The target is a histidine kinase from Chloroflexota, possibly a single domain of it: MPNIDQATFDNLKQMSGEDFINELIDTCLEDAPKLVMELRAALAAQDSDSFRRAAHSLKSNAATFGALGVAELAKELETLGRENRLTDAGNRLTVLDEAVKSACSELRGLKS

The starting binder is a nanobody, numbered sequentially along its chain: EVQLVESGGGLVQAGGSLRLSCVASGILDDLFFMAWYRQPPGNERDWVATIIMGLTKYADSVKGRFTVSRDNAKNTLYLQMNSLEPEDTATYYCWDYNNDIWGQGTLVTVSS

Modelled complex:
């Protein structure tokens, strides 16, 4: 299963335009790893609000570009932050980090 | 659930300025992919401006006069409209791409 849903990405490309899509991809490639780092920092600090906000941002980012697996993982993390249940995170951040790396690699390949 | 409420419309003389607001509920930091549209009386809804990931794009008819900005702390999207012309008379709507949700609109009337 591809890391980037083709239909979702194609719709973004159509709505944003060919000359804008590359700039959007570059912004996503910069922002997504930063959001993962924010999640790690918030977890270490037991800061549920920062954790929830970073998870929410990553969910929105991922859903927009078609990284639907990343979006689902981020949604789970957002719920943990909302419910102040960070101790239940388990290995989800490790799984998320790998999913983000894979989606970003695929997005990089979609630049024109 | 996301709801969008526009405000700030009114009657203004040509050459004047208005700032429209679009308040999103249920999304604390997700004014990620938003747009402004307008519907002139008796006409179709026209695209005005888009903001994605902080990057902005404008219709040629408003470029240099209108500015989109956002305040994530207040979950508010703004449209600053300067140098208004009678042709800018319309009901203005904000739109959230990810949820496909529209506000109910705010009327701007520009008199000569």
């Amino acid at each position: 299963m591809p890391n980037i849903d083709q239909a979702t990405f194609d719709n973004l490309k159509q709505m944003s335009g060919e000359d804008f899509i590359n700039e959007l991809i570059d912004t996503c490639l910069e922002d997504a790893p930063k959001l993962v780092m924010e999640l790690r920092a918030a977890l270490a600090a037991q800061d549920s609000d920062s954790f929830r906000r970073a998870a929410h941002s990553l969910k929105s980012n991922a859903a927009t570009f078609g990284a639907l697996g990343v979006a689902e993982l981020a949604k789970e993390l957002e719920t943990l932050g909302r419910e102040n249940r960070l101790t239940d995170a388990g290995n989800r951040l490790t799984v998320l980090d790998e999913a983000v790396k894979s989606a970003c690699s695929e997005l990089r390949g979609l630049k024109s | 659930e996301v709801q969008l409420v526009e405000s700030g419309g009114g009657l203004v003389q040509a050459g004047g300025s208005l700032r429209l607001s679009c308040v999103a509920s249920g999304i604390l930091d997700d004014l990620f992919f938003m747009a402004w549209y307008r519907q002139p009386p008796g006409n179709e809804r026209d695209w005005v401006a888009t903001i994605i990931m902080g990057l902005t794009k404008y219709a040629d008819s408003v470029k240099g006069r209108f500015t989109v900005s956002r305040d994530n702390a207040k979950n508010t999207l703004y449209l600053q409209m300067n140098s208004l012309e009678p042709e800018d008379t319309a009901t203005y709507y904000c739109w959230d791409y990810n949820n496909d949700i529209w506000g109910q609109g705010t009327l701007v009337t520009v008199s000569s």

All structures and binding effects described here are inferred by computation, not observed in experiments.

## Trial 1: Position 53

The binder mutation M53->F, in CDR2, is predicted to be deleterious. Methionine rests against target T27, C28 and F65. Phenylalanine keeps F65 but trades the other two for N61 and T64, while binder F32 loses touch with T64. A rigid ring probably fits here less well than a flexible chain.

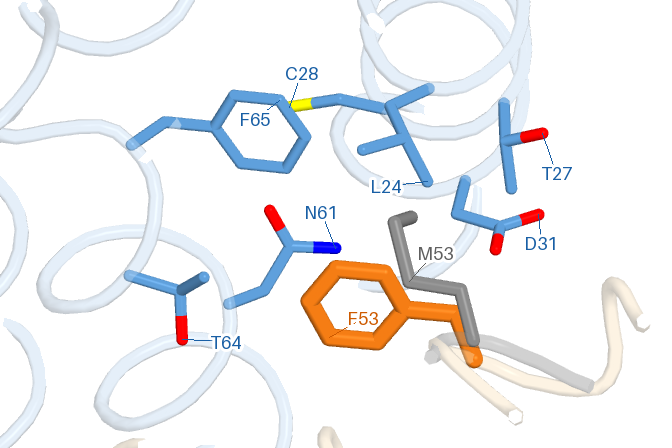
M53->F near target T27, C28, N61, T64 and F65, with the old side chain gray, the new one orange and target residues blue. In every panel, a dashed line is a polar contact in that particular model; the text counts only contacts that most of the models share.

## Trial 2: Position 52

I52->H, also in the binder's CDR2, is predicted to be strongly deleterious. Isoleucine lies against the hydrophobic target residues F20 and L24, and with histidine the binder cannot be placed reliably. This patch likely suits a nonpolar partner.

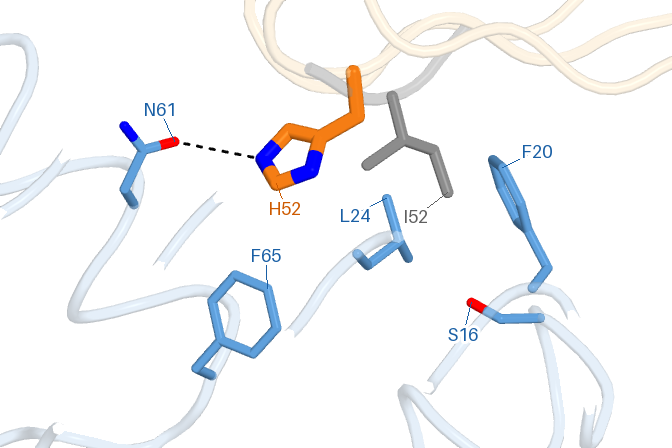
I52->H with target F20, L24 and nearby residues.

## Trial 3: Positions 32 and 57

Together, the binder mutations F32->S in CDR1 and K57->R in CDR2 are predicted to be deleterious. Phenylalanine covers target S60, N61 and T64, whereas serine finds no lasting partner, and binder D30 loses target H56 and S60. Lysine hydrogen-bonds to the backbone of target S16; arginine touches S16 but bonds to the M15 backbone. The lost CDR1 contacts are a plausible cause, though the two effects cannot be separated.

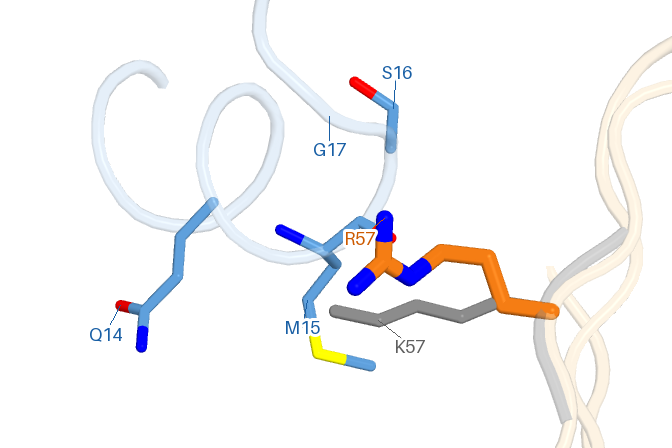
K57->R near target M15 and S16, with the old binder laid onto the new pose.

## Trial 4: Position 32

On its own, F32->N in the binder is predicted to be neutral. The ring's packing gives way to hydrogen bonds from asparagine's amide to target N61 and T64. Small contacts form elsewhere, but binder N98 loses its hydrogen bond to target T64. Gains and losses seem to cancel, and the working design remains the starting sequence.

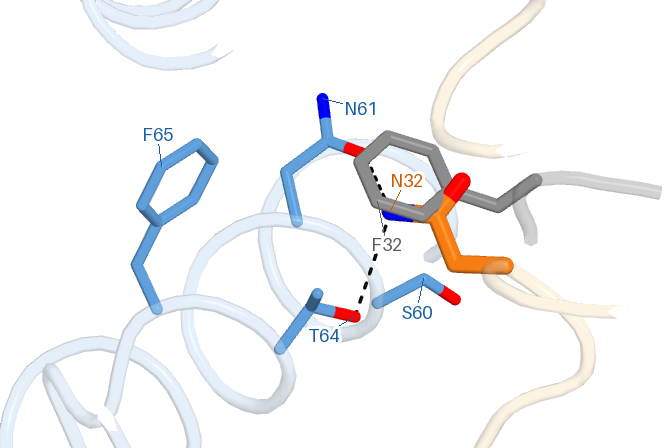
F32->N with target S60, N61, T64 and F65.

## Trial 5: Position 30

Removing a charge from the binder's CDR1 with D30->N is also predicted to be neutral. Aspartate touches target H56 and hydrogen-bonds to S60, while asparagine makes no consistent contact. Those interactions apparently contribute little here. The mutation is not kept.

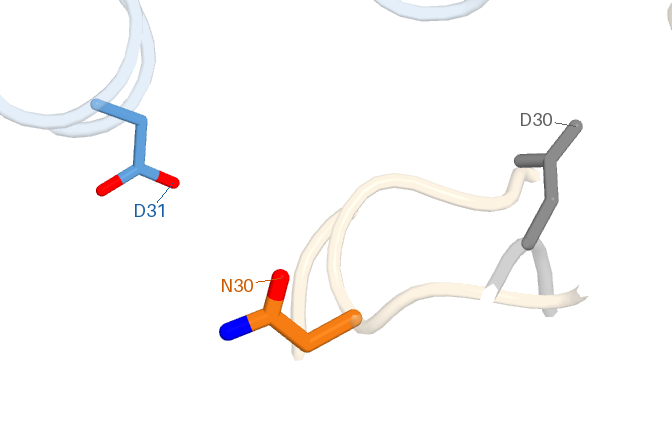
D30->N with target D31, the old binder laid onto the new pose.

## Trial 6: Position 28

The predicted effect of L28->D, in the binder's CDR1, is neutral. Leucine only grazes target R52. Aspartate hydrogen-bonds through its backbone to target H56, and binder Y97 reaches target M15, but binder D30 loses its bond to target S60. This looks like an even exchange, and the working design is unchanged.

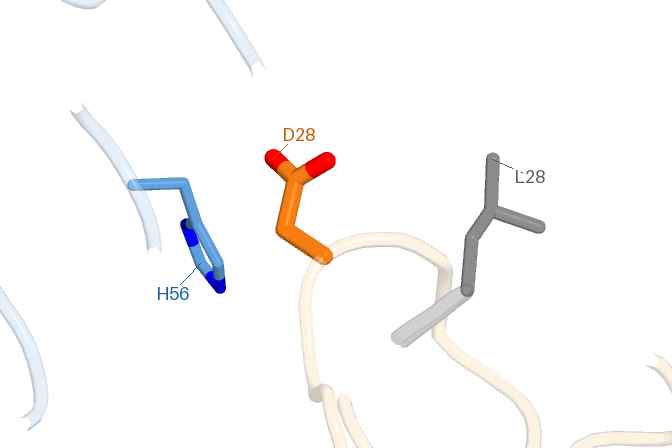
L28->D with target H56, the old binder laid onto the new pose.

## Trial 7: Position 54

G54->R, in the binder's CDR2, is predicted to be beneficial. Glycine has no side chain and no stable contact. Arginine lies along target T27 and forms salt bridges with E30 and D31, so charge complementarity probably explains much of the gain. Binder F33 and Y97 also pick up target M15, and binder I52 reaches target S16. R54 enters the working design.

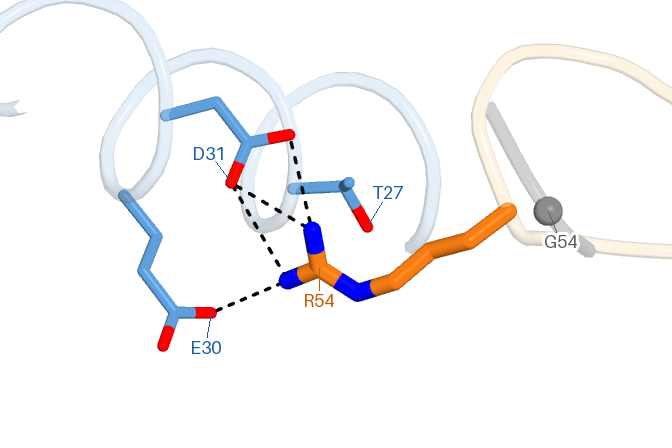
G54->R with target T27, E30 and D31.

## Trial 8: Position 32

With R54 in place, the binder mutation F32->N is predicted to be beneficial. Asparagine again replaces the ring's packing with hydrogen bonds to target N61 and T64, and this time it retains contact with S60. Binder M53 gains target N61, and binder L55 gains target T27. R54 may settle the binder where the amide is more useful; a mutation's value can depend on its background. N32 is carried forward.

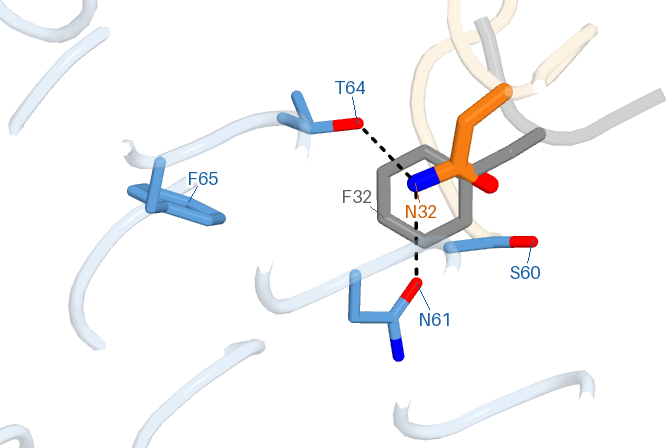
F32->N with target S60, N61, T64 and F65.

## Trial 9: Position 53

Shortening the binder's side chain with M53->S is predicted to be strongly deleterious. Methionine now spans target T27, C28, N61 and F65, whereas serine merely brushes T27 and D31. Binder N32 also loses its hydrogen bond to target N61. Serine is probably too small and polar to fill the space.

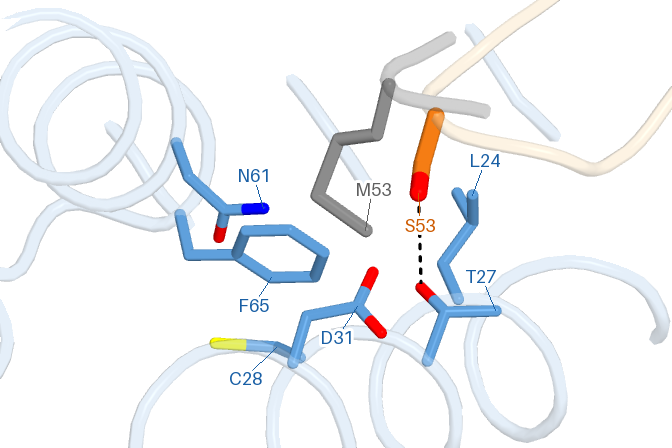
M53->S with target T27, C28, D31, N61 and F65.

## Trial 10: Position 33

For F33->L, in the binder's CDR1, the predicted effect is deleterious. Phenylalanine reaches target L12 and M15, but leucine reaches only M15. Binder I52 loses target S16, and binder Y97 loses its hydrogen bond to target N11. Hydrophobic character alone seems insufficient without the ring's size.

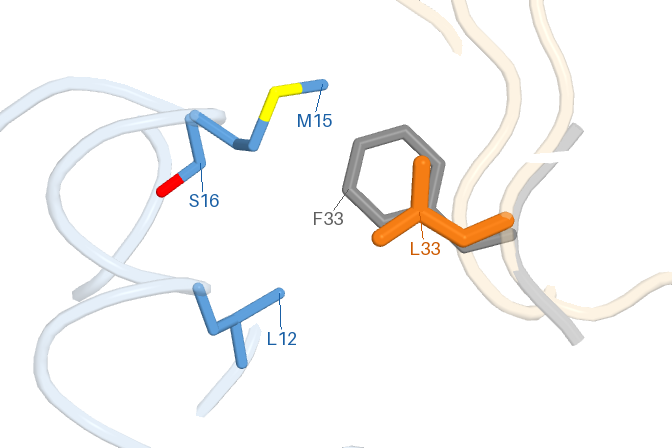
F33->L with target L12, M15 and S16.

## Trial 11: Positions 33 and 57

Combining F33->L with K57->R in the binder is predicted to be strongly deleterious. Leucine now only skims target L12 and M15. The losses at binder I52 and Y97 recur, and binder L55 leaves target T27. Arginine keeps lysine's contact with target F20 and hydrogen-bonds to the S16 backbone. Since F33->L alone costs less, K57->R appears to add to the penalty, although its own contacts do not show why.

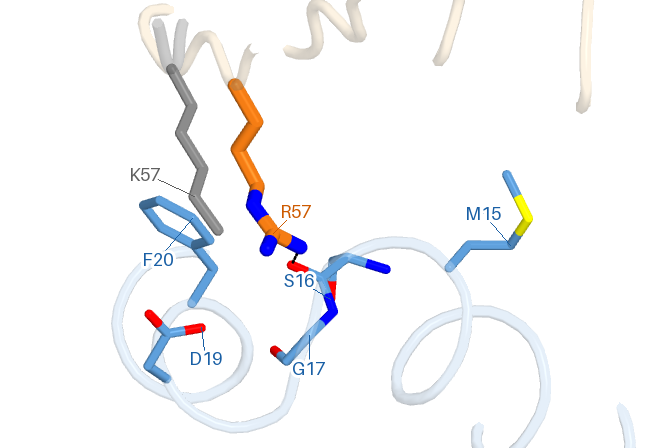
K57->R with target M15, S16 and F20.

## Trial 12: Position 53

The binder mutation M53->H is predicted to be strongly deleterious. Histidine keeps target N61 but gives up methionine's contacts with T27, C28 and F65. Binder N32 loses its bond to target N61, and binder I52 separates from target F20. Taken with phenylalanine and serine, this suggests that the site prefers a chain that is long, flexible and nonpolar.

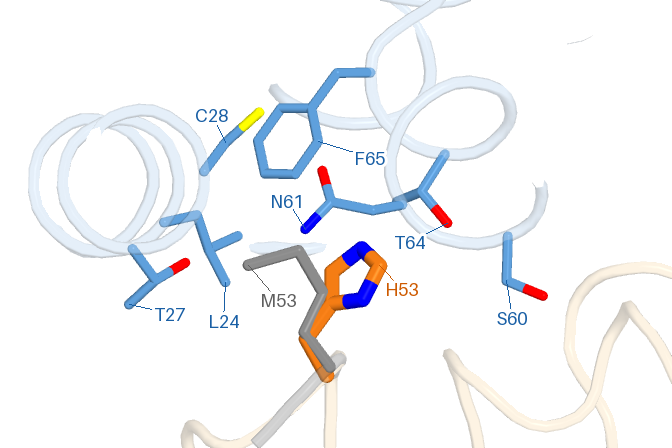
M53->H with target T27, C28, N61 and F65.

## Trial 13: Position 52

Introducing a charge into the binder with I52->K is predicted to be strongly deleterious. Isoleucine sits against target S16, F20 and L24; lysine, like histidine, yields no trustworthy model of the complex. Burying a polar group against this hydrophobic surface is the likely cost in both cases.

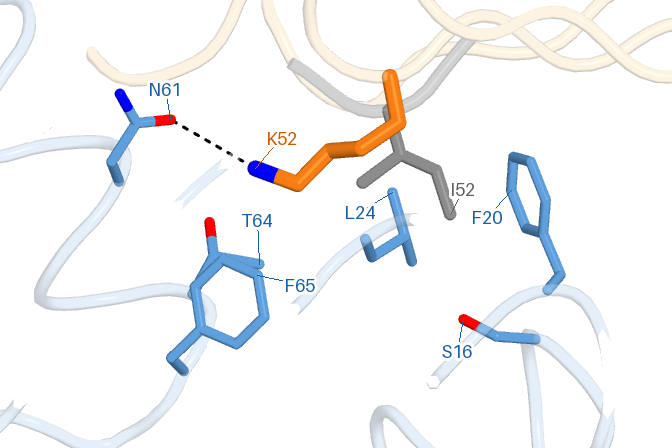
I52->K with target S16, F20 and L24.

## Trial 14: Position 32

N32->S in the binder is predicted to be deleterious. Serine still touches target S60 and hydrogen-bonds to N61, and it adds a backbone bond to S60, but asparagine's bond to T64 disappears. The longer amide seems better able to bridge N61 and T64.

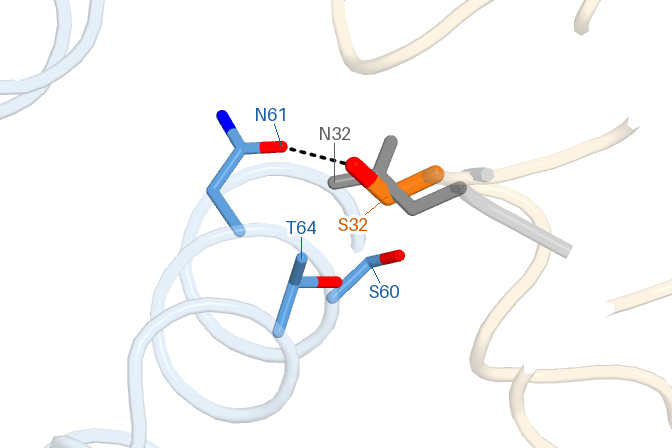
N32->S with target S60, N61 and T64.

## Trial 15: Positions 54 and 57

The binder pair R54->F and K57->R is predicted to be strongly deleterious. Beforehand, R54 touches target T27 and pairs with E30 and D31, while K57 touches target F20. Afterward, the binder's placement is too uncertain to assign contacts. Phenylalanine cannot form salt bridges, which plausibly matters, but K57->R may share responsibility.

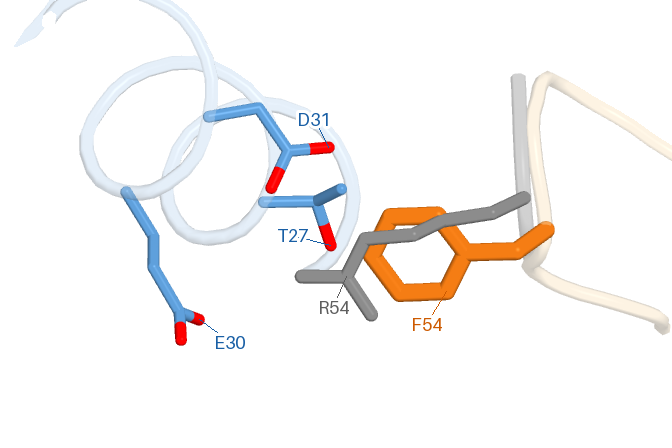
R54->F with target T27, E30 and D31.

## Trial 16: Positions 30 and 55

Made together, the binder mutations D30->N and L55->K are predicted to be beneficial. In CDR1, aspartate at this stage simply touches target S60; asparagine keeps that contact and hydrogen-bonds to the S60 backbone and to T64. In CDR2, lysine preserves leucine's contacts with target F20, E23, L24 and T27 and adds a salt bridge to E23. Its hydrocarbon stem can apparently stand in for leucine while its tip supplies a charge. Binder M53 trades target C28 for L24.

D30->N alone was neutral in an earlier background, but neither mutation is isolated in this one, so the gain belongs to the pair. Both are kept.

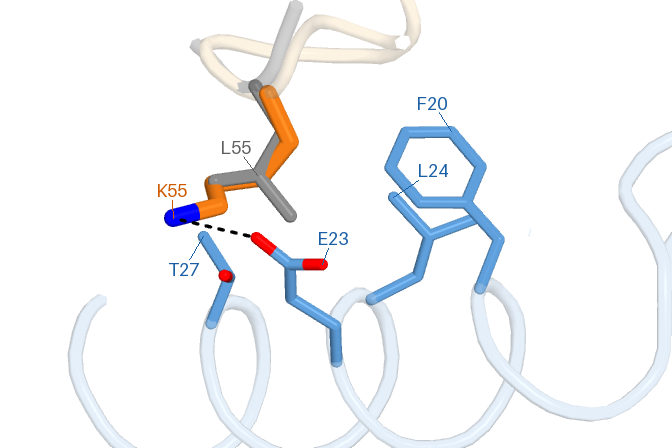
L55->K with target F20, E23, L24 and T27.

## What the predictions favor

The best design overall carries D30->N, F32->N, G54->R and L55->K. It is predicted to bind far better than the starting nanobody, and its modelled interface is confident.

Its sequence is: EVQLVESGGGLVQAGGSLRLSCVASGILDNLNFMAWYRQPPGNERDWVATIIMRKTKYADSVKGRFTVSRDNAKNTLYLQMNSLEPEDTATYYCWDYNNDIWGQGTLVTVSS

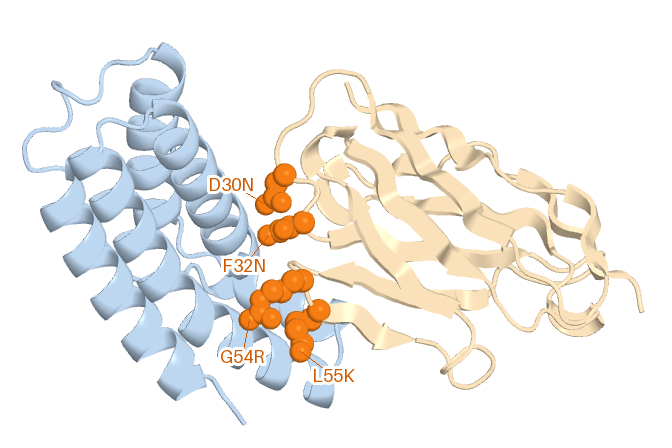
The whole final complex, with the target pale blue, the binder pale orange and side chains that differ from the start as orange spheres.

On this helical surface, the predictions favor a nonpolar center. Binder I52 covers target F20 and L24, the flexible M53 fits among target L24, T27, N61 and F65, and the aromatic F33 spans target L12 and M15.

Beside that center, they favor long, positive side chains facing the target's acids: binder R54 for target E30 and D31, and binder K55 for target E23. The polar target patch of S60, N61 and T64 suits amides, at binder position 32 once R54 is present and possibly at 30. Further modelled contacts join binder D29 to target K59, binder K57 to target S16 and F20, and binder Y97 to target N11 and M15, though none of these binder residues is tested alone.

In the binder, the predictions argue against polar or charged residues at 52, rings or a short polar chain at 53, leucine at 33, serine at 32 and giving up the charge at 54. Arginine at 57 also warrants caution, although it is only ever tried alongside another mutation.